# Nanobody mutations against an actinomycete response regulator

The target was a response regulator transcription factor from Actinomycetes, possibly a single domain of it.

Target sequence: MVAPRITAKLIEVALPHLAPPDAGAREGALSALTERERDVFLQVARGLTNSEIAQTLHLSESTVKAHFGRILVKLDLPSRVQAVILAYELGIVSPGS

The site was largely helical, taking in target residues G24 to A32, V73 to L75 and Q82 to L90, along with H17 and loop residues such as D22, D76 and L77. The binder was a nanobody, numbered sequentially along its chain.

Starting binder: QVQLQESGGGLVQAGGSLRLSCAASGTLDNIFSMGWYRQAPGKEREFVATIFSGGGIAYADSVKGRFTISRDNAKNTVYLQMNSLKPEDTAVYYCAVFRFLLRLRSYWGQGTQVTVSS

Predicted complex (target, then binder):
């Protein structure tokens, strides 16, 4: 497994010419998620491990895993990699942050 | 590549109901979501409701409890049941389809007018 930060960086450099985010798509996707799920989604896209997310958000690692599982189901995403790609496509994270 | 045809708009009195339909055709693989957006005169287009290909549903706070989105997968059609309509719901309602594999692609219908009289 490639480390989460390396995965996020590879995605960031592979998508250098993203179109401007579609505000409607971003709002729709974020509205499907609870506030906690949005928090987890952002940190996953930034390349943090579940342990790091748990520390950052003051949650257990098992709770972080549960939130991320619900994100994948709600947004119909097959993997962590696709979640990171979608976050960049929606403009939730930007290159270099 | 994706064509969207909205129908069901019209004039309705406050407290009334309308049902919008949006039929999608063309290249329909890798659909991420189908949904409804609206734009009132002088305002930016705003999110109303969406249904994701995995079945997840989201609503804007302003319509939650009054509007219901649904989808007929066999017909690639999404519906918006709008109940307890208010004059503030007056807008052009747009159907949108988002396809996602590596890039997010958006497709928009022409819009259907909903007018709610007081």
């Amino acid at each position: 497994m490639v480390a989460p930060r390396i995965t996020a960086k590879l995605i960031e450099v592979a998508l250098p010419h993203l179109a401007p985010p579609d505000a409607g798509a971003r709002e729709g996707a974020l509205s499907a998620l609870t506030e906690r799920e949005r928090d987890v989604f952002l940190q996953v896209a930034r390349g943090l491990t579940n342990s790091e997310i748990a520390q950052t958000l003051h949650l257990s690692e098992s709770t972080v895993k549960a939130h991320f599982g619900r994100i994948l189901v709600k947004l119909d995403l097959p993997s962590r990699v696709q979640a990171v790609i979608l976050a960049y496509e929606l403009g939730i994270v930007s290159p270099g942050s | 590549q994706v064509q969207l045809q909205e129908s069901g708009g019209g004039l309705v009195q406050a407290g009334g109901s309308l049902r919008l339909s949006c039929a999608a055709s063309g290249t329909l693989d890798n659909i991420f979501s189908m949904g409804w957006y609206r734009q009132a005169p002088g305002k930016e287009r705003e999110f109303v409701a969406t249904i994701f290909s995995g079945g997840g549903i989201a609503y804007a706070d302003s319509v939650k409890g009054r509007f219901t989105i649904s989808r007929d997968n066999a017909k690639n059609t999404v519906y918006l049941q709008m109940n307890s309509l208010k004059p503030e719901d007056t807008a052009v309602y747009y159907c949108a389809v988002f396809r996602f594999l590596l890039r997010l692609r958006s497709y928009w219908g022409q819009g259907t007018q909903v007018t709610v009289s007081s």

All structures and binding effects described here were computed, and none was measured. Each mutant was built from, and compared with, the best design so far, called the reference.

## 1. F32→W

Put simply, F32→W was predicted to make the binder hold the target much more tightly. In CDR1, F32 had rested against target L75 and L86. Tryptophan kept the L86 contact and exchanged packing on L75 for a hydrogen bond to its backbone. The indole NH, a donor that phenylalanine lacks, probably helped. This mutant became the reference.

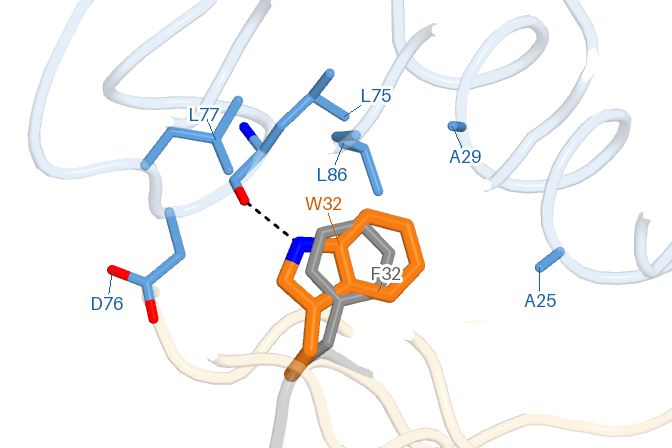
F32→W near target L75 and L86, with the old side chain gray, the new one orange and target residues blue. Only one of the repeated predictions is pictured each time, with dashes for its possible hydrogen bonds; the text goes by what most predictions agree on, which may be fewer bonds.

## 2. W32→L

For W32→L, the prediction was a steep fall in binding. Leucine still lay against target L86 but could not supply the hydrogen bond to L75. Binder F52 and S53 gained packing nearby, apparently too little to compensate in this setting. W32 was retained.

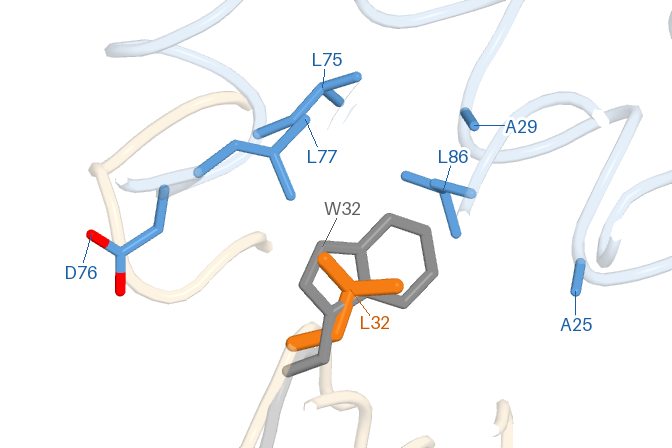
W32→L beside target A29, L75 and L86.

## 3. L101→H

With L101→H, the mutant was expected to roughly match the reference as a binder. L101, in CDR3, had hydrogen-bonded to target Q82 through its own backbone, whereas histidine only grazed Q82. Neither that bond nor the leucine side chain seemed to matter much, and the reference stood.

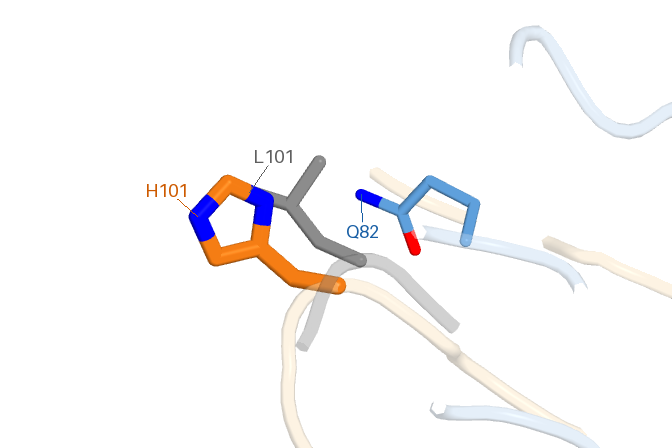
L101→H next to target Q82.

## 4. L104→R

In short, L104→R made the modelled grip on the target far weaker. In CDR3, L104 had packed against target E89 and hydrogen-bonded to it through the binder backbone. Arginine replaced these contacts with a salt bridge to E89, but binder R103 lost its own bridge to that glutamate, and L101 lost its bond to target Q82.

Despite some new contacts from binder S53 and L101, the added charge seems to have displaced a useful arrangement. L104 was kept.

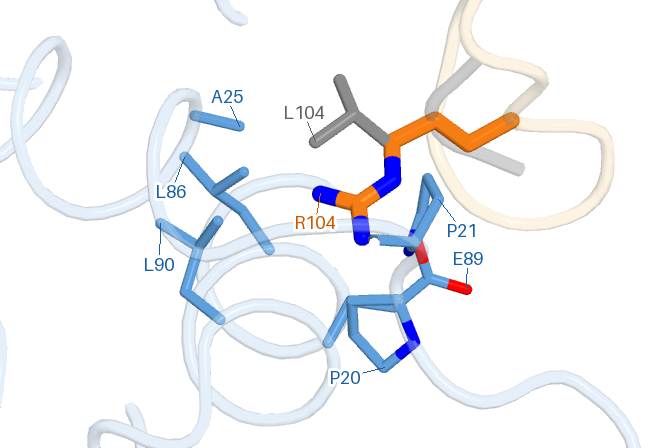
L104→R among target L86, E89 and L90.

## 5. F52→I + F98→M + L102→A + S106→Y

The computed verdict on F52→I + F98→M + L102→A + S106→Y was that binding went down. In CDR2, I52 kept target L75 but traded A32 for G28. In CDR3, M98 held target A25 and let go of D22, A102 remained peripheral, and Y106 added packing to the existing hydrogen bond with D22. Framework Y37 shifted from target G24 to D22.

Losing the aromatic rings may have loosened the fit, although no mutation could be singled out. None was carried forward.

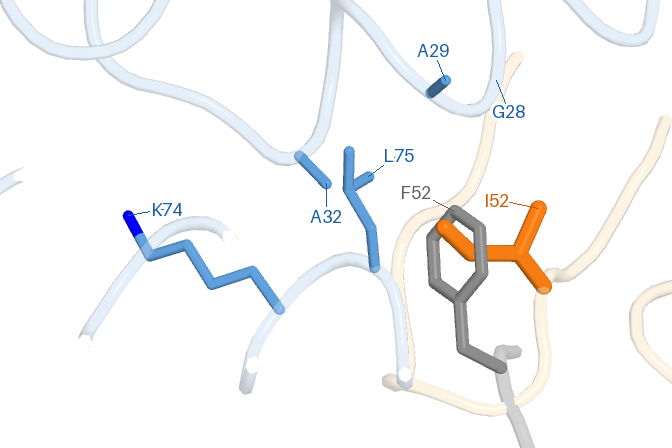
F52→I, one of this mutant's changes, near target G28, A32 and L75.

## 6. L102→I

After L102→I, mutant and reference were predicted to bind about equally well. Leucine had only skirted target Q82, I85 and E89, and isoleucine similarly brushed L15, I85 and E89. Moving a side-chain branch at the edge of the interface plausibly changed little. L102 stayed.

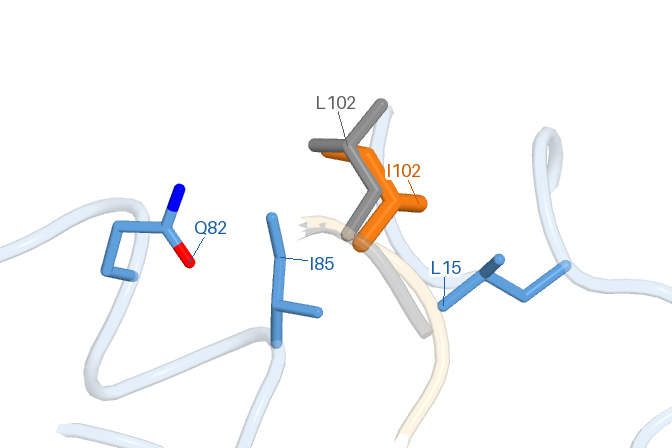
L102→I near target L15, Q82 and I85.

## 7. W32→I

Put plainly, W32→I was predicted to leave the binder far less able to hold the target. The mutant could not be placed reliably, so its contacts were unknown. Like leucine, isoleucine is smaller than tryptophan and has no side-chain donor for the backbone of target L75, which may explain why both fared poorly in this background. The reference kept W32.

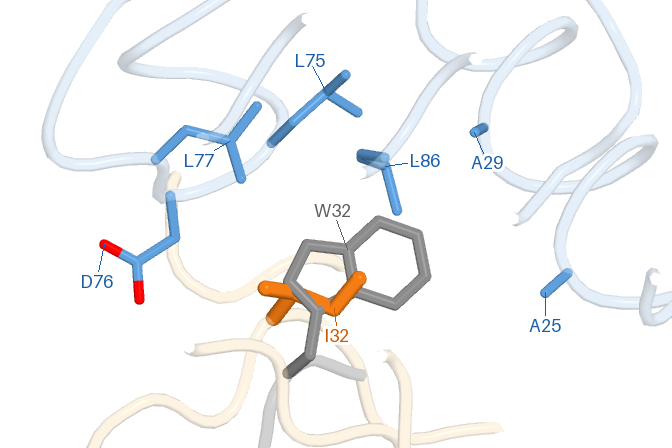
W32→I with target L75, L77 and L86.

## 8. L104→Y

For L104→Y, computed binding dropped sharply. No trustworthy arrangement of the complex emerged, leaving the fate of the contacts with target E89 uncertain. Together with the arginine mutant, this suggested that position 104 had little room for a longer or bulkier polar side chain. Leucine again remained.

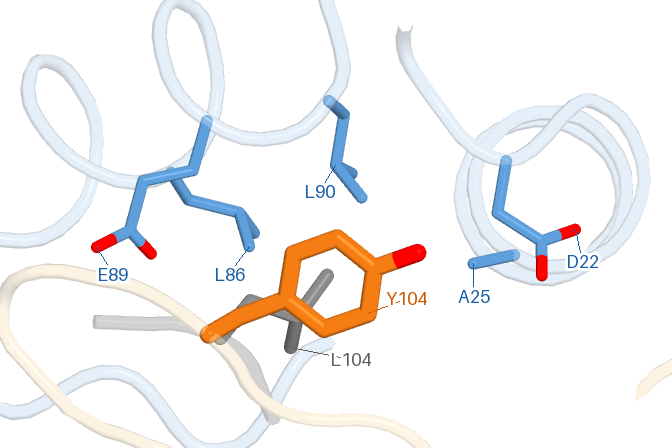
L104→Y near target L86, E89 and L90.

## 9. G56→S

With G56→S, the mutant was expected to outperform the reference as a binder. Glycine, in CDR2, had scarcely reached target K74. Serine packed against that lysine and hydrogen-bonded to its backbone, while binder S53 gained a hydrogen bond to target D76. A small polar side chain apparently helped seat CDR2 at the end of the helix. This mutant, carrying W32 and S56, became the reference.

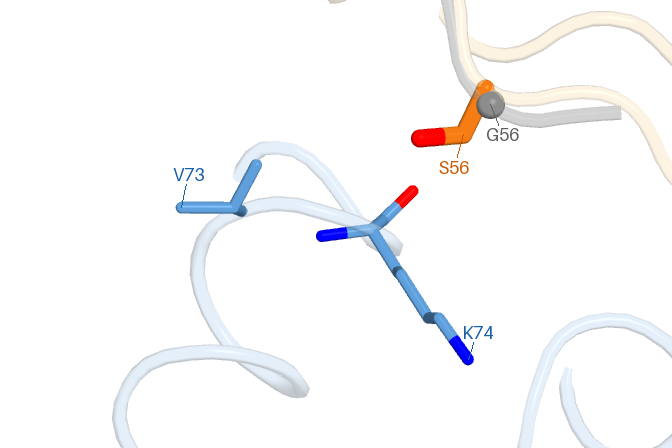
G56→S beside target V73 and K74.

## 10. A58→Y + F100→I + L101→N + R103→V

Overall, A58→Y + F100→I + L101→N + R103→V made predicted binding much looser. The mutant had no dependable placement, so only the former contacts could be examined. A58 had fitted against target S31 and A32, F100 had covered L77, I85 and L86, and L101 had lightly met Q82. R103 had packed on target L15 and paired with E89.

Crowding at position 58, reduced hydrophobic cover and the missing charge were all possible causes. The set was discarded.

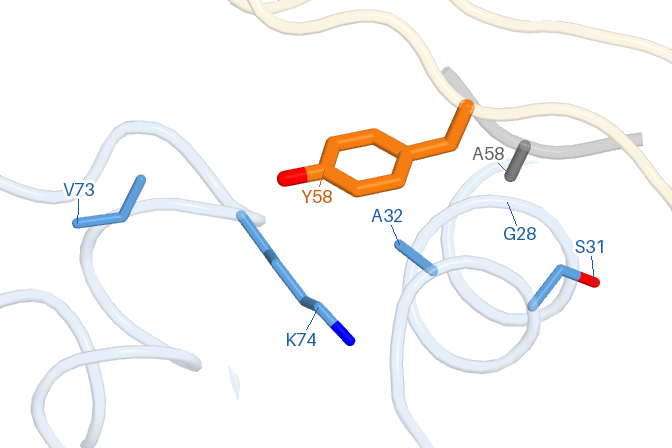
A58→Y, one of this mutant's changes, near target G28, S31 and A32.

## 11. F52→L

The call for F52→L was a decline in modelled binding. Phenylalanine had spanned target A32 and L75, whereas leucine reached only L75. Binder T50 gained packing on target G28, but in this background the smaller residue probably left the surface less well covered. F52 was retained.

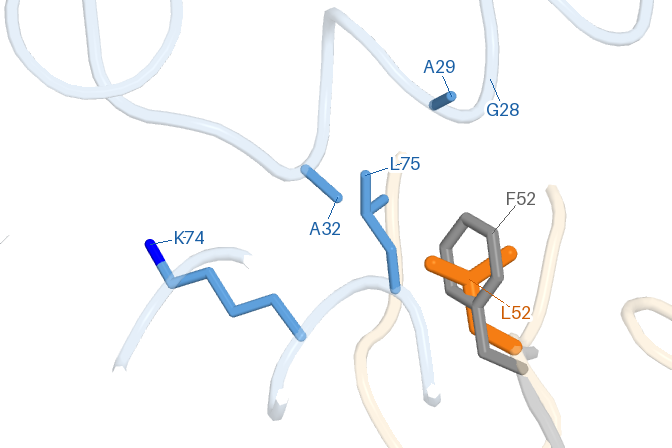
F52→L between target A32 and L75.

## 12. S33→L

After S33→L, the mutant was predicted to be about level with the reference. Serine, in CDR1, had made no lasting target contact, and leucine merely brushed A25, G28 and A29. Binder F47, T50 and S106 gained contacts, while F98 lost its packing on target D22. There appeared to be room for leucine but no clear benefit, so the reference was unchanged.

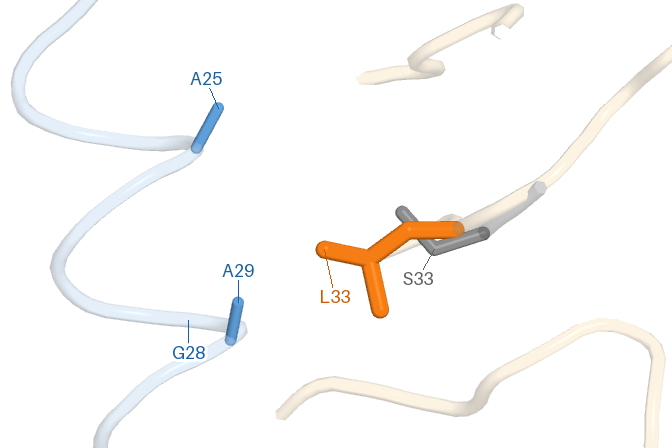
S33→L facing target A25, G28 and A29.

## 13. W32→L + S33→L + F52→L + S53→A

Put simply, W32→L + S33→L + F52→L + S53→A was predicted to tighten binding. L32 gave up tryptophan's contact with target A29 and its hydrogen bond to L75, packing instead on L75 and L86. L33 now settled onto target G28 and A29, and L52 reached A32, K74 and L75.

A53 lost serine's hydrogen bond to target D76. Binder G54 switched from bonding with D76 to a backbone-to-backbone bond with K74, while S56 lost its own bond to K74.

Individually, two of the leucine mutations had lowered predicted binding and the third had been neutral. Together they may have formed a better-fitting hydrophobic surface, with L33 covering A29 in place of tryptophan. S53→A was never tested alone, however, so the credit could not be divided. All four were carried into the new reference.

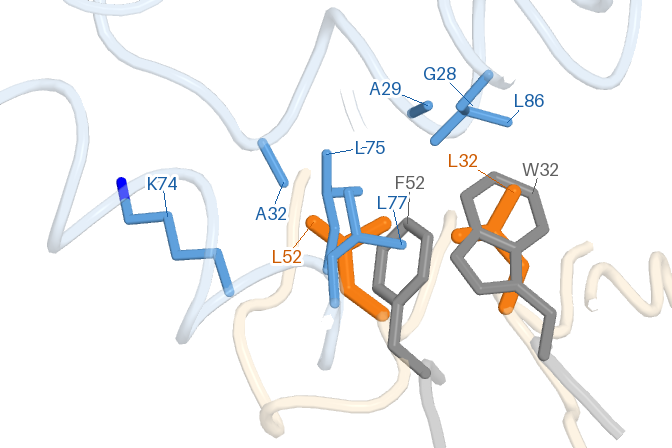
F52→L and W32→L with target A29, A32, K74, L75 and L86.

## 14. L32→R + S56→G + A58→Y + F100→Y

For L32→R + S56→G + A58→Y + F100→Y, the prediction was a large loss of binding. No convincing complex was obtained. Arginine brought charge to a position that had faced target L75 and L86, and Y100 added a hydroxyl to a ring that had lain on L77, Q82, I85 and L86. Burying either group could be costly.

Glycine also removed the side chain that had met target K74, and Y58 added bulk where alanine had met S31 and A32. The causes could not be separated, and the reference stood.

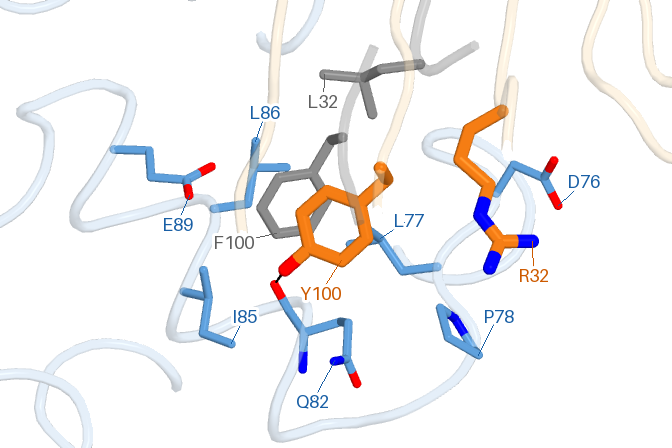
F100→Y and L32→R near target L77, Q82, I85 and L86.

## 15. T50→S + S56→R + L102→M + R103→F

With T50→S + S56→R + L102→M + R103→F, the reference was expected to remain by far the stronger binder. S50 preserved threonine's packing and hydrogen bond at target G28, and M102 remained marginal. R56 added packing on target A32 but set a positive charge close to K74. F103 lost arginine's salt bridge to target E89 and its hydrogen bond to the H17 backbone. Framework W108 also let go of target D22 and G24.

Repulsion and the lost ion pair were plausible causes, though neither was isolated. Nothing was adopted.

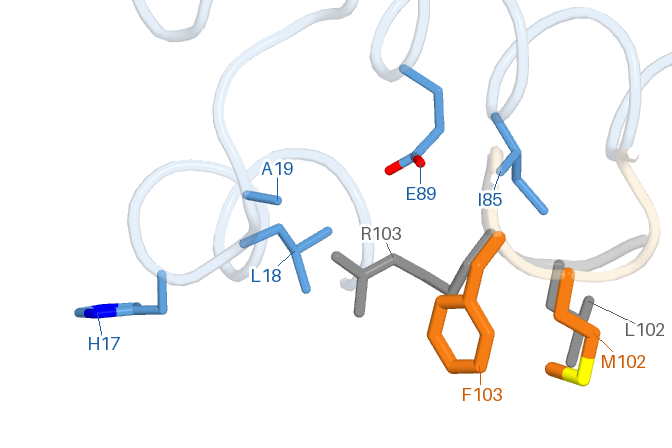
R103→F and L102→M near target H17, I85 and E89.

## 16. L52→I + S56→R + F100→L + R103→V

In brief, L52→I + S56→R + F100→L + R103→V greatly weakened predicted binding. With no reliable model of the complex, any explanation was tentative. I52 changed the shape facing target A32, K74 and L75, and R56 again risked repelling K74. L100 offered less surface to target L77, I85 and L86, and V103 could not pair with E89. The reference was kept.

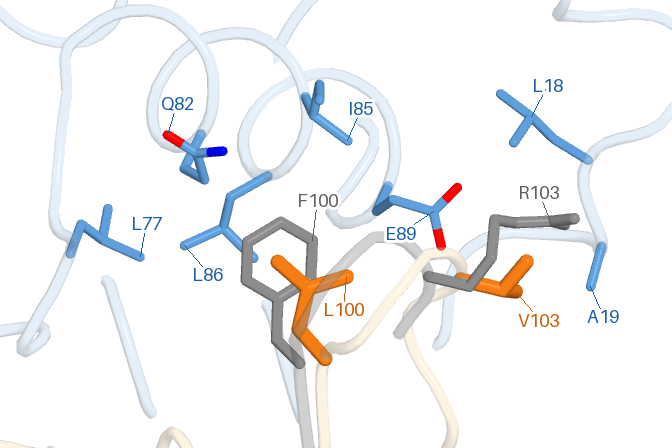
F100→L and R103→V, laid onto the reference's pose, near target L77, I85, L86 and E89.

## What the predictions favored

The best design was mutant 13, which differed from the start by F32→L + S33→L + F52→L + S53→A + G56→S. Its interface was modelled with confidence, and it was predicted to bind far better than the starting nanobody.

Final binder: QVQLQESGGGLVQAGGSLRLSCAASGTLDNILLMGWYRQAPGKEREFVATILAGGSIAYADSVKGRFTISRDNAKNTVYLQMNSLKPEDTAVYYCAVFRFLLRLRSYWGQGTQVTVSS

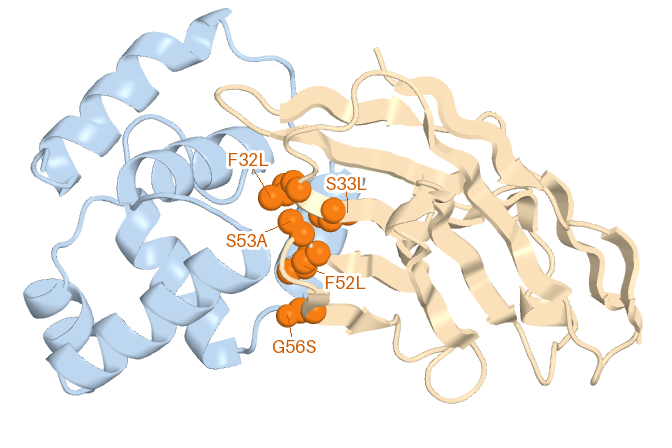
The final complex, with the target pale blue, the binder pale orange and side chains that differ from the start shown as orange spheres.

The predictions favored close hydrophobic cover of target G28, A29, A32, L75 and L86. Binder L32, L33 and L52 supplied it as a group, alongside A53. Without that combination, tryptophan was preferred at position 32 and phenylalanine at 52, so these positions were best judged together.

In CDR3, the favored design placed aromatic F100 over target L77, I85 and L86, and met E89 with positively charged R103 and compact, nonpolar L104. Evidence for F100 and R103 came only from combined mutants. In CDR2, small, uncharged S56 suited target K74. Binder Y37, F47, T50, F98, S106 and W108 completed the interface along target D22 to S31, while positions 101 and 102 tolerated the single changes tried.

The predictions argued against arginine or tyrosine at binder position 104, and against shrinking 32 or 52 in isolation. More tentatively, they discouraged charge at 32, positive charge at 56, bulk at 58, and replacement of F100 or R103.